# Mutations at the interface of a nanobody and an AsnC/Lrp ligand-binding domain

Target, a *Polymorphobacter* AsnC/Lrp ligand binding domain-containing protein: MQTFFIFVSCRRGQTYTVGRAILKEVPGVKEVSSISGKWDLLVQLAVDEARDVGELINERLAAIEGIRKTKTLVAYYVYNPEDVFF

Starting nanobody: QVQLQESGGGLVQTGGSLRLSCKASGRTSSIKSMAWSRQAPGKQREFVASILWENGYTYYSGSVKGRFTVSRDNAKETVYLQMNDLKPEDSAVYYCAAMDEDVFSTDPDDYAYWGRGTQVTVSS

Co-folded model of the target and the binder:
């Protein structure tokens, strides 16, 4: 399982529509948050390992109207509450 | 202190193929990702594809879906763009770019280094 975090900027007025389209059209999306600052949305995406993840994501994410720019971070490890041992 | 030089552009018929190269020189150890962008006359620069230097992960724009492949040769400090099934709308100046972060970005402002570009012209 490989996790990615995708910052998305949207065309003016389309943030809600884009966020819903991402949830609906992109398999592997864990959640979509509307965020403050330079970016409009933060997407957490988890996909199966060991392939060209950019090409896979682009078949789904790039097809969504209203996306202006993206910045995609590769998550090397996802810490969970269960990982805290006390 | 990074220089990028594109090559491989030219004139090609619709449906044809071209392979672009981008050779990096200078302080190339700072490069973490490289990208291809393109700009047609009168249009804004458009992201095409990118590749992370260390792990080889790739990311493509929807407009080149399934037709273009980016690859790298770290020993030669070179990235390639294989362009298949070319269409007239692919005609543009293609630019190579690099940055010191290992992320995929479609924002041209994130890239610190740019090449001078190579012209691709696709005829009907």
């Amino acid at each position: 399982m490989q996790t990615f975090f995708i910052f998305v900027s949207c065309r003016r007025g389309q943030t809600y529509t884009v966020g819903r389209a991402i949830l609906k059209e992109v398999p592997g999306v864990k959640e979509v948050s509307s965020i403050s600052g330079k970016w409009d949305l933060l997407v957490q995406l988890a996909v199966d390992e060991a392939r060209d993840v950019g090409e896979l994501i682009n078949e789904r994410l790039a097809a969504i109207e209203g996306i202006r720019k993206t910045k995609t971070l590769v998550a090397y490890y996802v810490y969970n509450p269960e990982d805290v041992f006390f | 202190q990074v220089q990028l030089q594109e090559s491989g552009g030219g004139l090609v018929q619709t449906g044809g193929s071209l392979r672009l190269s981008c050779k990096a020189s200078g302080r190339t150890s700072s490069i973490k990702s490289m990208a291809w962008s393109r700009q047609a006359p009168g249009k804004q620069r458009e992201f095409v594809a990118s590749i992370l230097w260390e792990n080889g992960y790739t990311y493509y724009s929807g407009s080149v879906k399934g037709r273009f492949t980016v690859s790298r040769d770290n020993a030669k400090e070179t990235v390639y763009l294989q362009m298949n099934d070319l269409k007239p709308e692919d005609s543009a100046v293609y630019y190579c770019a690099a940055m010191d972060e290992d992320v995929f970005s479609t924002d041209p402002d994130d890239y610190a280094y740019w090449g001078r570009g190579t012209q691709v012209t696709v005829s009907s």

The site comprises a target strand from Lys69 to Val74, nearby Phe4 and Tyr76, and a helical stretch around Asn58. The nanobody's CDR3 runs along the strand, while CDR2 and adjacent framework residues face the helix and Phe4. Numbering is sequential along each chain, not by an antibody scheme.

All structures and binding outcomes here are computed, and none comes from an assay. Each mutant is made from the current lead, initially the starting nanobody.

## Phe104Val

Next to the current lead, the Phe104Val mutant is predicted to bind worse. In CDR3, Phe104 packs against target Thr72 and pairs with it through a backbone hydrogen bond. Valine could keep that bond but offers less surface, a possible cause of the loss. The mutant has no reliable pose, so its contacts are unknown.

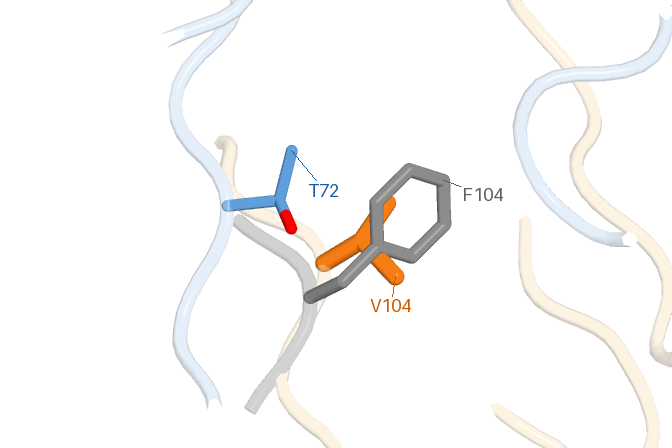
Phe104Val beside target Thr72, with the old side chain in gray, the new one in orange and target residues in blue. Only one of the repeated predictions is pictured each time, with dashes for its possible hydrogen bonds; some don't hold up in repeat predictions, and the text doesn't count them.

## Asp102Glu/Ser105Asn/Asp107Glu

Following Asp102Glu/Ser105Asn/Asp107Glu, the modelled complex is less stable. In the lead's CDR3, Asp102 hydrogen-bonds to target Tyr76, Ser105 grazes Thr70 and Lys71, and Asp107 forms salt bridges with Lys38 and Lys69. Charge is conserved, but every side chain grows, which may misplace the polar groups. No dependable pose emerges.

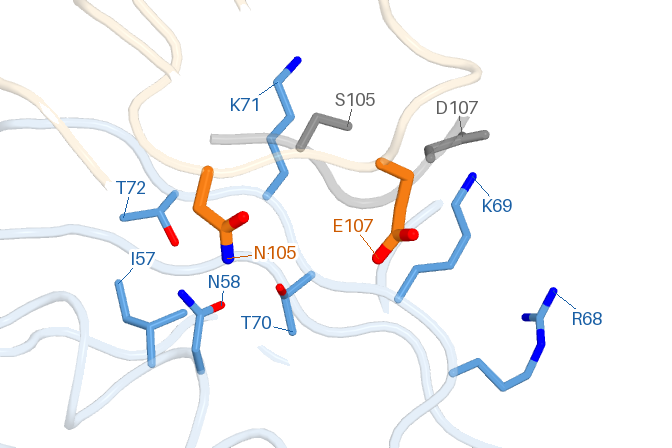
Asp107Glu and Ser105Asn near target Lys69, Thr70 and Lys71.

## Tyr59Arg/Ser105Glu/Thr106Arg

Introduced into the current lead, Tyr59Arg/Ser105Glu/Thr106Arg produces a predicted loss in binding. CDR2 Tyr59 rests on target Gly54 and Asn58 and hydrogen-bonds to Thr70, whose backbone also pairs with binder Thr106. Ser105 makes little contact. Arginine at 106 could be repelled by the strand's lysines, but the pose is uncertain and the mutations are not separated.

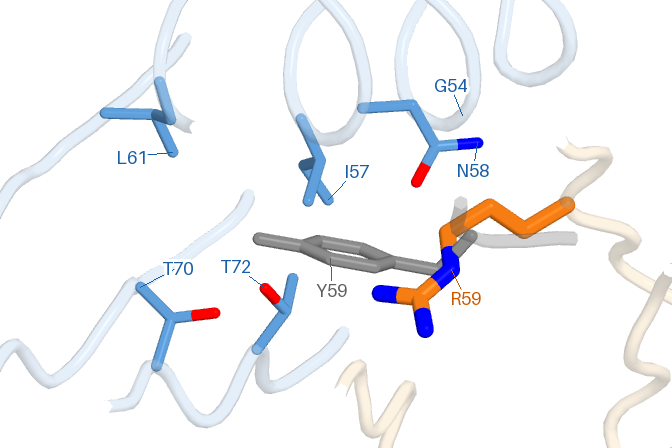
Tyr59Arg near target Gly54, Asn58 and Thr70.

## Leu52Trp/Tyr57Lys

Leu52Trp/Tyr57Lys is a computed loss for binding. In CDR2, Leu52 only brushes target Val74, while Tyr57 packs on Phe4 and Val74. Lysine would bring a charge to this nonpolar patch, and tryptophan may crowd position 52, although no reliable pose is available to test either idea.

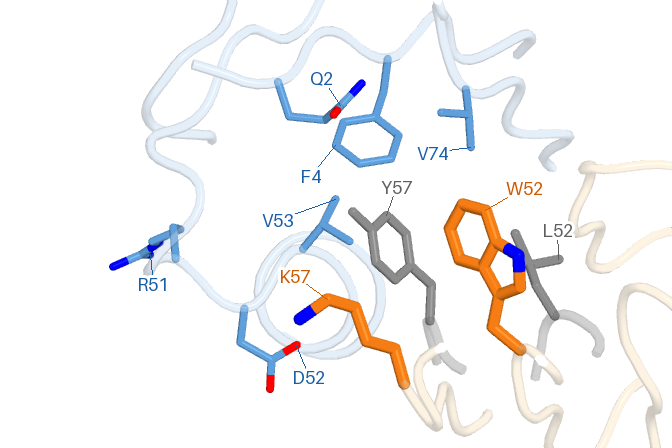
Leu52Trp/Tyr57Lys near target Phe4, Val53 and Val74.

## Tyr59Asn

Tyr59Asn is a probable improvement in modelled binding. Asparagine gives up the tyrosine's packing on the target helix and its bond to Thr70, and instead hydrogen-bonds to target Asn58. Binder Lys65 gains a salt bridge with target Asp52, while binder Thr58 loses its backbone bond to Gly54 and Asp107 its bridge to Lys38.

The contacts show no obvious net gain, but a small amide may let the nanobody settle more comfortably against the helix. This mutant becomes the current lead.

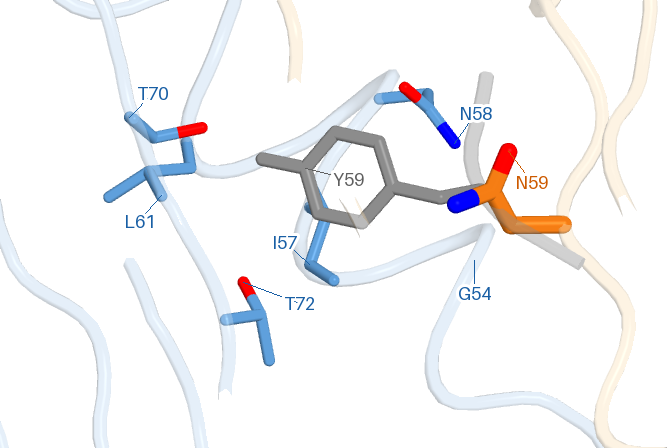
Tyr59Asn near target Gly54, Asn58 and Thr70.

## Glu101Leu

There is reason to expect that Glu101Leu makes binding much weaker. CDR3 Glu101 forms a salt bridge with target Lys71, which leucine cannot do, and the mutant cannot be placed with confidence. As the only change, it suggests that this lysine needs an acidic partner here.

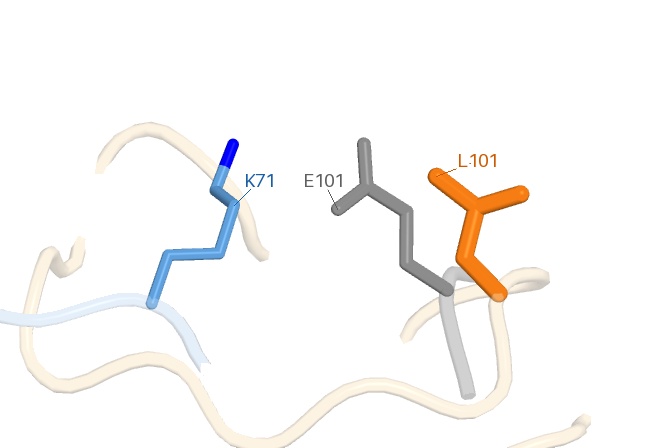
Glu101Leu beside target Lys71.

## Leu52Gly/Tyr57Arg

Next to the current lead, the Leu52Gly/Tyr57Arg mutant is predicted to bind far worse. Binder Tyr57 covers target Phe4 and Val74 and now also packs against and hydrogen-bonds to Gln2. Arginine again puts a charge at this largely nonpolar patch, while glycine removes Leu52's light contact with Val74 and may loosen CDR2. The pose is unresolved, and either change could be responsible.

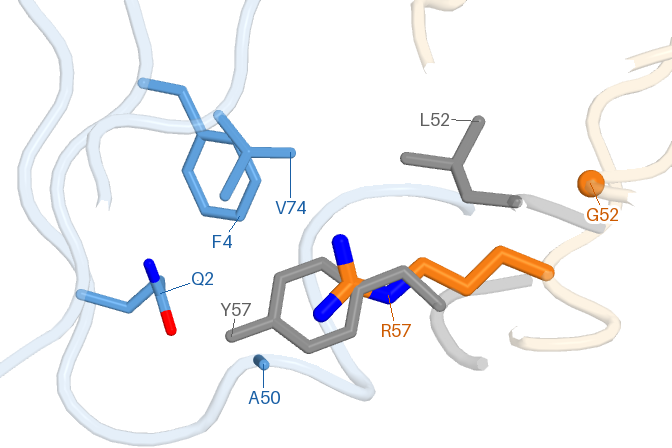
Leu52Gly/Tyr57Arg near target Gln2, Phe4 and Val74.

## Val103Ser/Ser105Met/Thr106Ser

Following Val103Ser/Ser105Met/Thr106Ser, the modelled complex is more stable. Ser103 keeps the valine's contact with target Lys71 but not with Leu73. Met105 packs on Lys71, where the serine only skimmed Thr70. Ser106 retains the hydrogen bonds to Thr70's backbone and adds packing there.

Binder Asn55 gains contact with target Tyr76. Binder Asp110 moves its salt bridge from Lys71 to Lys69, and Asp107 loses its bridge to the latter. Methionine against the lysine's aliphatic stem is a plausible benefit, but no mutation is isolated. All three are carried forward.

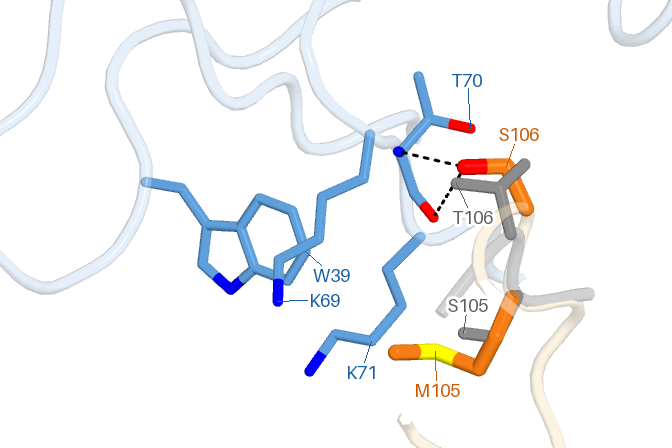
Thr106Ser and Ser105Met near target Lys69, Thr70 and Lys71.

## Ser103Thr

Introduced into the current lead, Ser103Thr produces essentially no net change in predicted binding. Threonine keeps the contact with target Lys71 and, with its extra methyl group, reaches Leu73 as valine did. That contact therefore appears to be worth little, and Ser103 is retained.

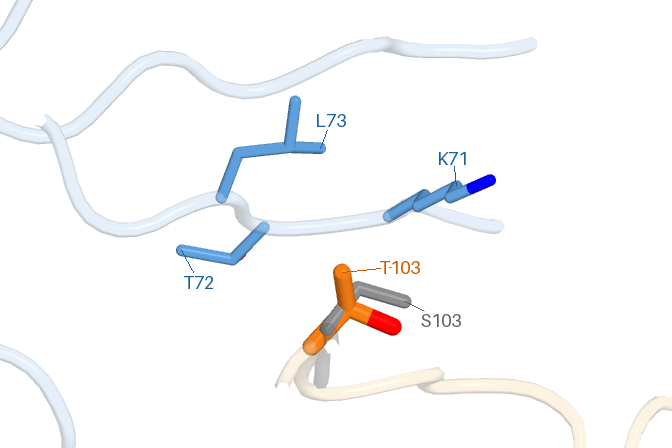
Ser103Thr near target Lys71, Thr72 and Leu73.

## Leu52Phe/Asp110Asn

Leu52Phe/Asp110Asn is a large computed loss for binding, with no trustworthy pose. Asparagine removes the charge behind Asp110's salt bridge to target Lys69. Phenylalanine places a rigid ring where binder Leu52 lies just within reach of Val74. Lost attraction, crowding or both could account for the result.

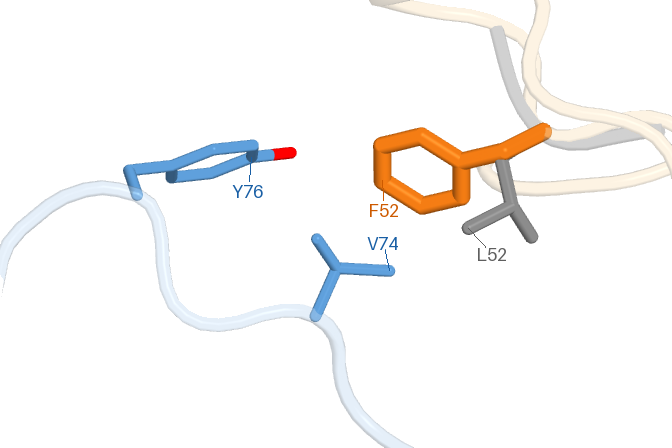
Leu52Phe, laid onto the lead's pose, near target Val74 and Tyr76.

## Tyr57Trp/Phe104Tyr/Ser106Lys

Tyr57Trp/Phe104Tyr/Ser106Lys is a probable severe impairment of modelled binding. The mutations enlarge the binder's ring over target Phe4 and Val74, add a hydroxyl to the ring on Thr72, and replace the serine at Thr70 with a long cation. That charge may sit poorly between target Lys69 and Lys71, but without a reliable pose the cause remains open.

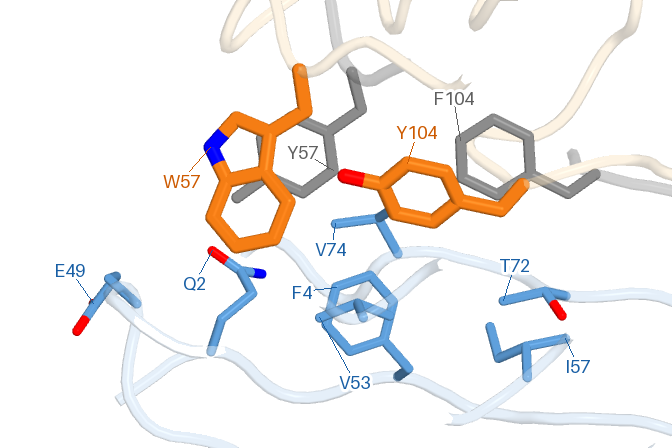
Tyr57Trp and Phe104Tyr near target Phe4, Ile57, Thr72 and Val74.

## Leu52Met/Tyr57Trp

There is reason to expect that Leu52Met/Tyr57Trp makes binding stronger. Flexible Met52 packs on target Val74, which leucine hardly reached. Trp57 gives up the tyrosine's contacts with Gln2, keeps Phe4 and Val74, and extends to Val53, Ile57 and Thr72 of the target.

The indole seems well sized for the nonpolar surface between helix and sheet, although the two mutations share the credit. Trp57 is evidently acceptable in this setting, which casts suspicion on its partners in the preceding mutant. Both mutations join the lead.

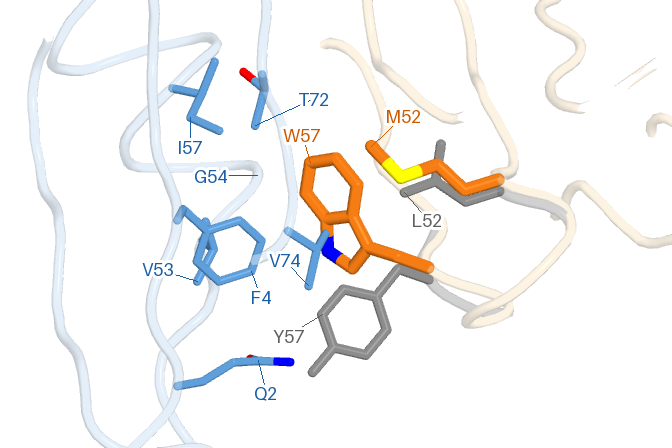
Leu52Met/Tyr57Trp near target Phe4, Val53, Ile57, Thr72 and Val74.

## Trp57Tyr/Phe104Ile/Met105Val

Next to the current lead, the Trp57Tyr/Phe104Ile/Met105Val mutant is predicted to bind worse. Tyr57 retains target Phe4 and Val53 but loses Ile57, Thr72 and Val74. Ile104 keeps the phenylalanine's contact with target Ile57 and its backbone bond to Thr72, but no longer packs on Thr72. Val105 still touches Lys71.

Binder Asn55 and Asp110 also lose packing on Tyr76 and Lys69, respectively. The smaller side chains together appear to underfill the interface.

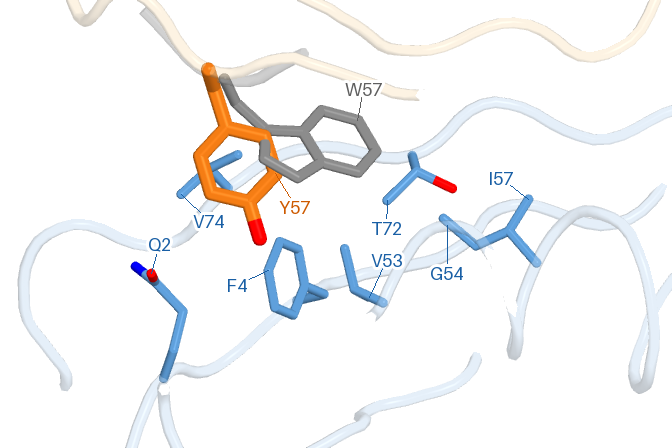
Trp57Tyr near target Phe4, Val53, Ile57, Thr72 and Val74.

## Asn55Gly

Following Asn55Gly, the modelled complex is much less stable and has no well-defined pose. CDR2 Asn55 packs on target Val74 and Tyr76 and hydrogen-bonds to the latter. Glycine removes the side chain and frees the backbone, so the loss may reflect both missing contacts and a looser loop.

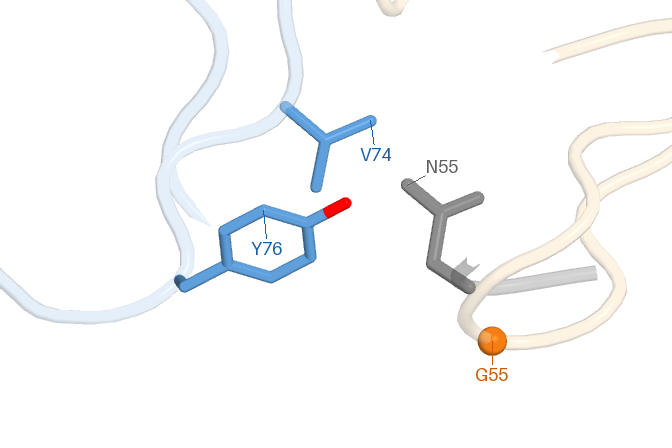
Asn55Gly beside target Val74 and Tyr76.

## Phe104Tyr/Asp110Thr

Introduced into the current lead, Phe104Tyr/Asp110Thr produces a large predicted loss in binding, and the pose becomes uncertain. Binder Phe104 lies against target Ile57 and Thr72, where a hydroxyl might be buried without a partner. Threonine cannot replace Asp110's salt bridge to Lys69. Tyr104 has now appeared in two strongly impaired mutants, though never alone.

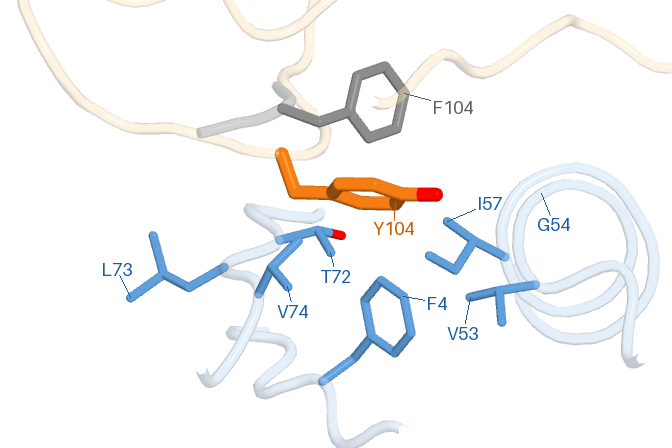
Phe104Tyr, laid onto the lead's pose, near target Ile57, Thr72 and Val74.

## Trp57Phe/Ser106Thr

Trp57Phe/Ser106Thr is a large computed loss for binding. Phe57 keeps target Phe4 and Val74 but falls short of Val53, Ile57 and Thr72. Thr106 preserves the bonds to Thr70's backbone but loses the serine's packing and a further hydrogen bond to that residue. Framework Phe47 also loses contact with target Asn58. Both changes reverse the direction of earlier gains, and their shares cannot be separated.

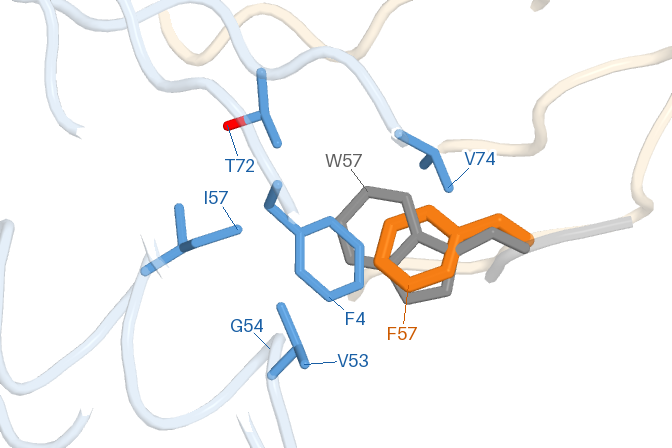
Trp57Phe near target Phe4, Val53, Ile57, Thr72 and Val74.

## Asp110Gln

Asp110Gln is a probable impairment of modelled binding. Glutamine still packs on target Lys69 but cannot form the salt bridge. Binder Asp107 also loses its packing on Lys69, and Trp57 its contact with Val53. This single mutation suggests that the charge matters, consistent with the losses in the mutants carrying Asn110 or Thr110.

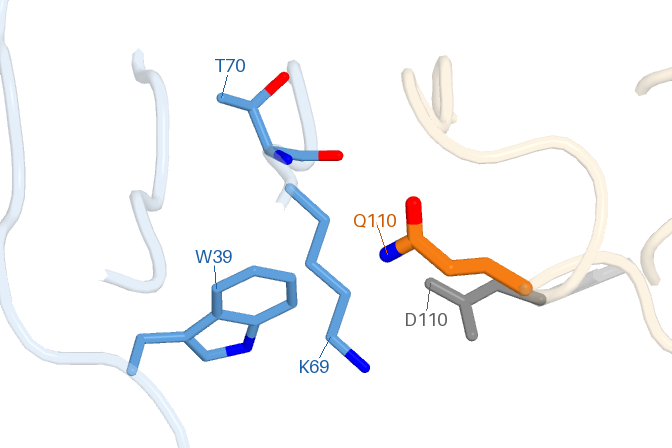
Asp110Gln near target Trp39, Lys69 and Thr70.

## Asp102Pro/Met105Ser

There is reason to expect that Asp102Pro/Met105Ser makes binding much weaker. Asp102 is by now only marginally in contact with target Leu73 and Tyr76, and proline merely grazes the same region. Ser105 still touches Lys71, with a smaller side chain.

Binder Asp107 and Asp110 gain salt bridges to Lys69 and Lys38, respectively, but Asn55 loses its hold on Tyr76 and Trp57 its contact with Val53. Proline may reshape CDR3 and shift the whole nanobody, and the added salt bridges evidently do not compensate.

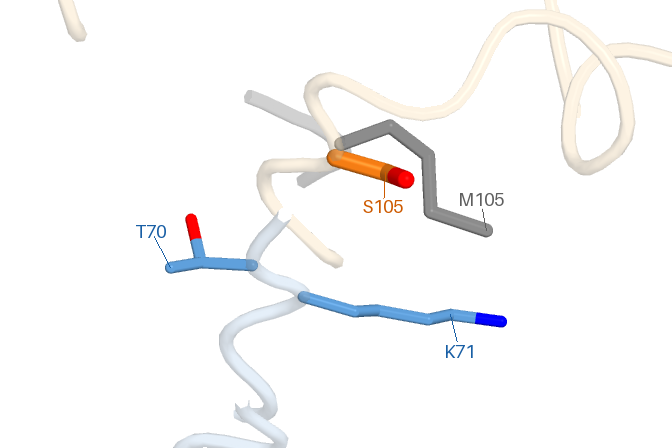
Met105Ser beside target Thr70 and Lys71.

## Final design

The best design carries Leu52Met/Tyr57Trp/Tyr59Asn/Val103Ser/Ser105Met/Thr106Ser. It is predicted to bind far better than the starting nanobody, and its interface is modelled with confidence.

Final nanobody: QVQLQESGGGLVQTGGSLRLSCKASGRTSSIKSMAWSRQAPGKQREFVASIMWENGWTNYSGSVKGRFTVSRDNAKETVYLQMNDLKPEDSAVYYCAAMDEDSFMSDPDDYAYWGRGTQVTVSS

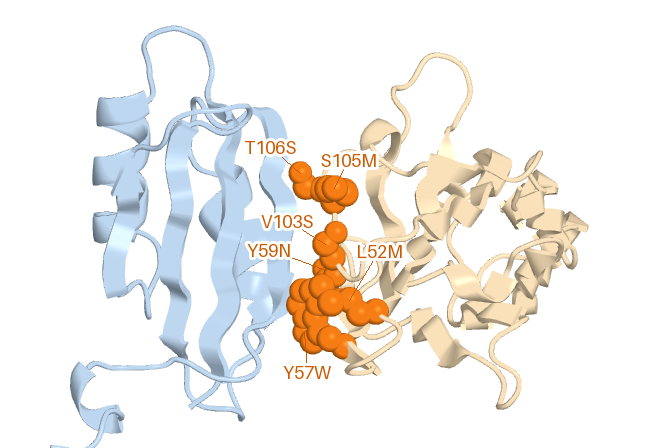
The final complex, with the target in pale blue, the nanobody in pale orange and the side chains that differ from the start as orange spheres.

## What the target wants from a binder

The predictions favor broad nonpolar coverage between the target's helix and sheet. Binder Trp57 spans Phe4, Val53, Ile57, Thr72 and Val74, with Met52 and Phe104 packing alongside. At the polar edges, the models prefer Asn55 against target Tyr76 and Asn59 against target Asn58.

Along the strand, they favor backbone pairing of binder positions 104 and 106 with Thr72 and Thr70, and acidic residues at 101 and 110 for Lys71 and Lys69. Serine and threonine serve equally at 103. Met105 and Ser106 belong to the best combination, though neither is tested alone.

The clearest changes to avoid, each predicted to weaken binding by itself, are neutralizing Glu101 or Asp110, removing the Asn55 side chain and shrinking Phe104 to valine. Combined mutants also argue, less directly, against cations at 57 or 106, smaller rings at 57, aromatics or glycine at 52, tyrosine at 104 and proline at 102.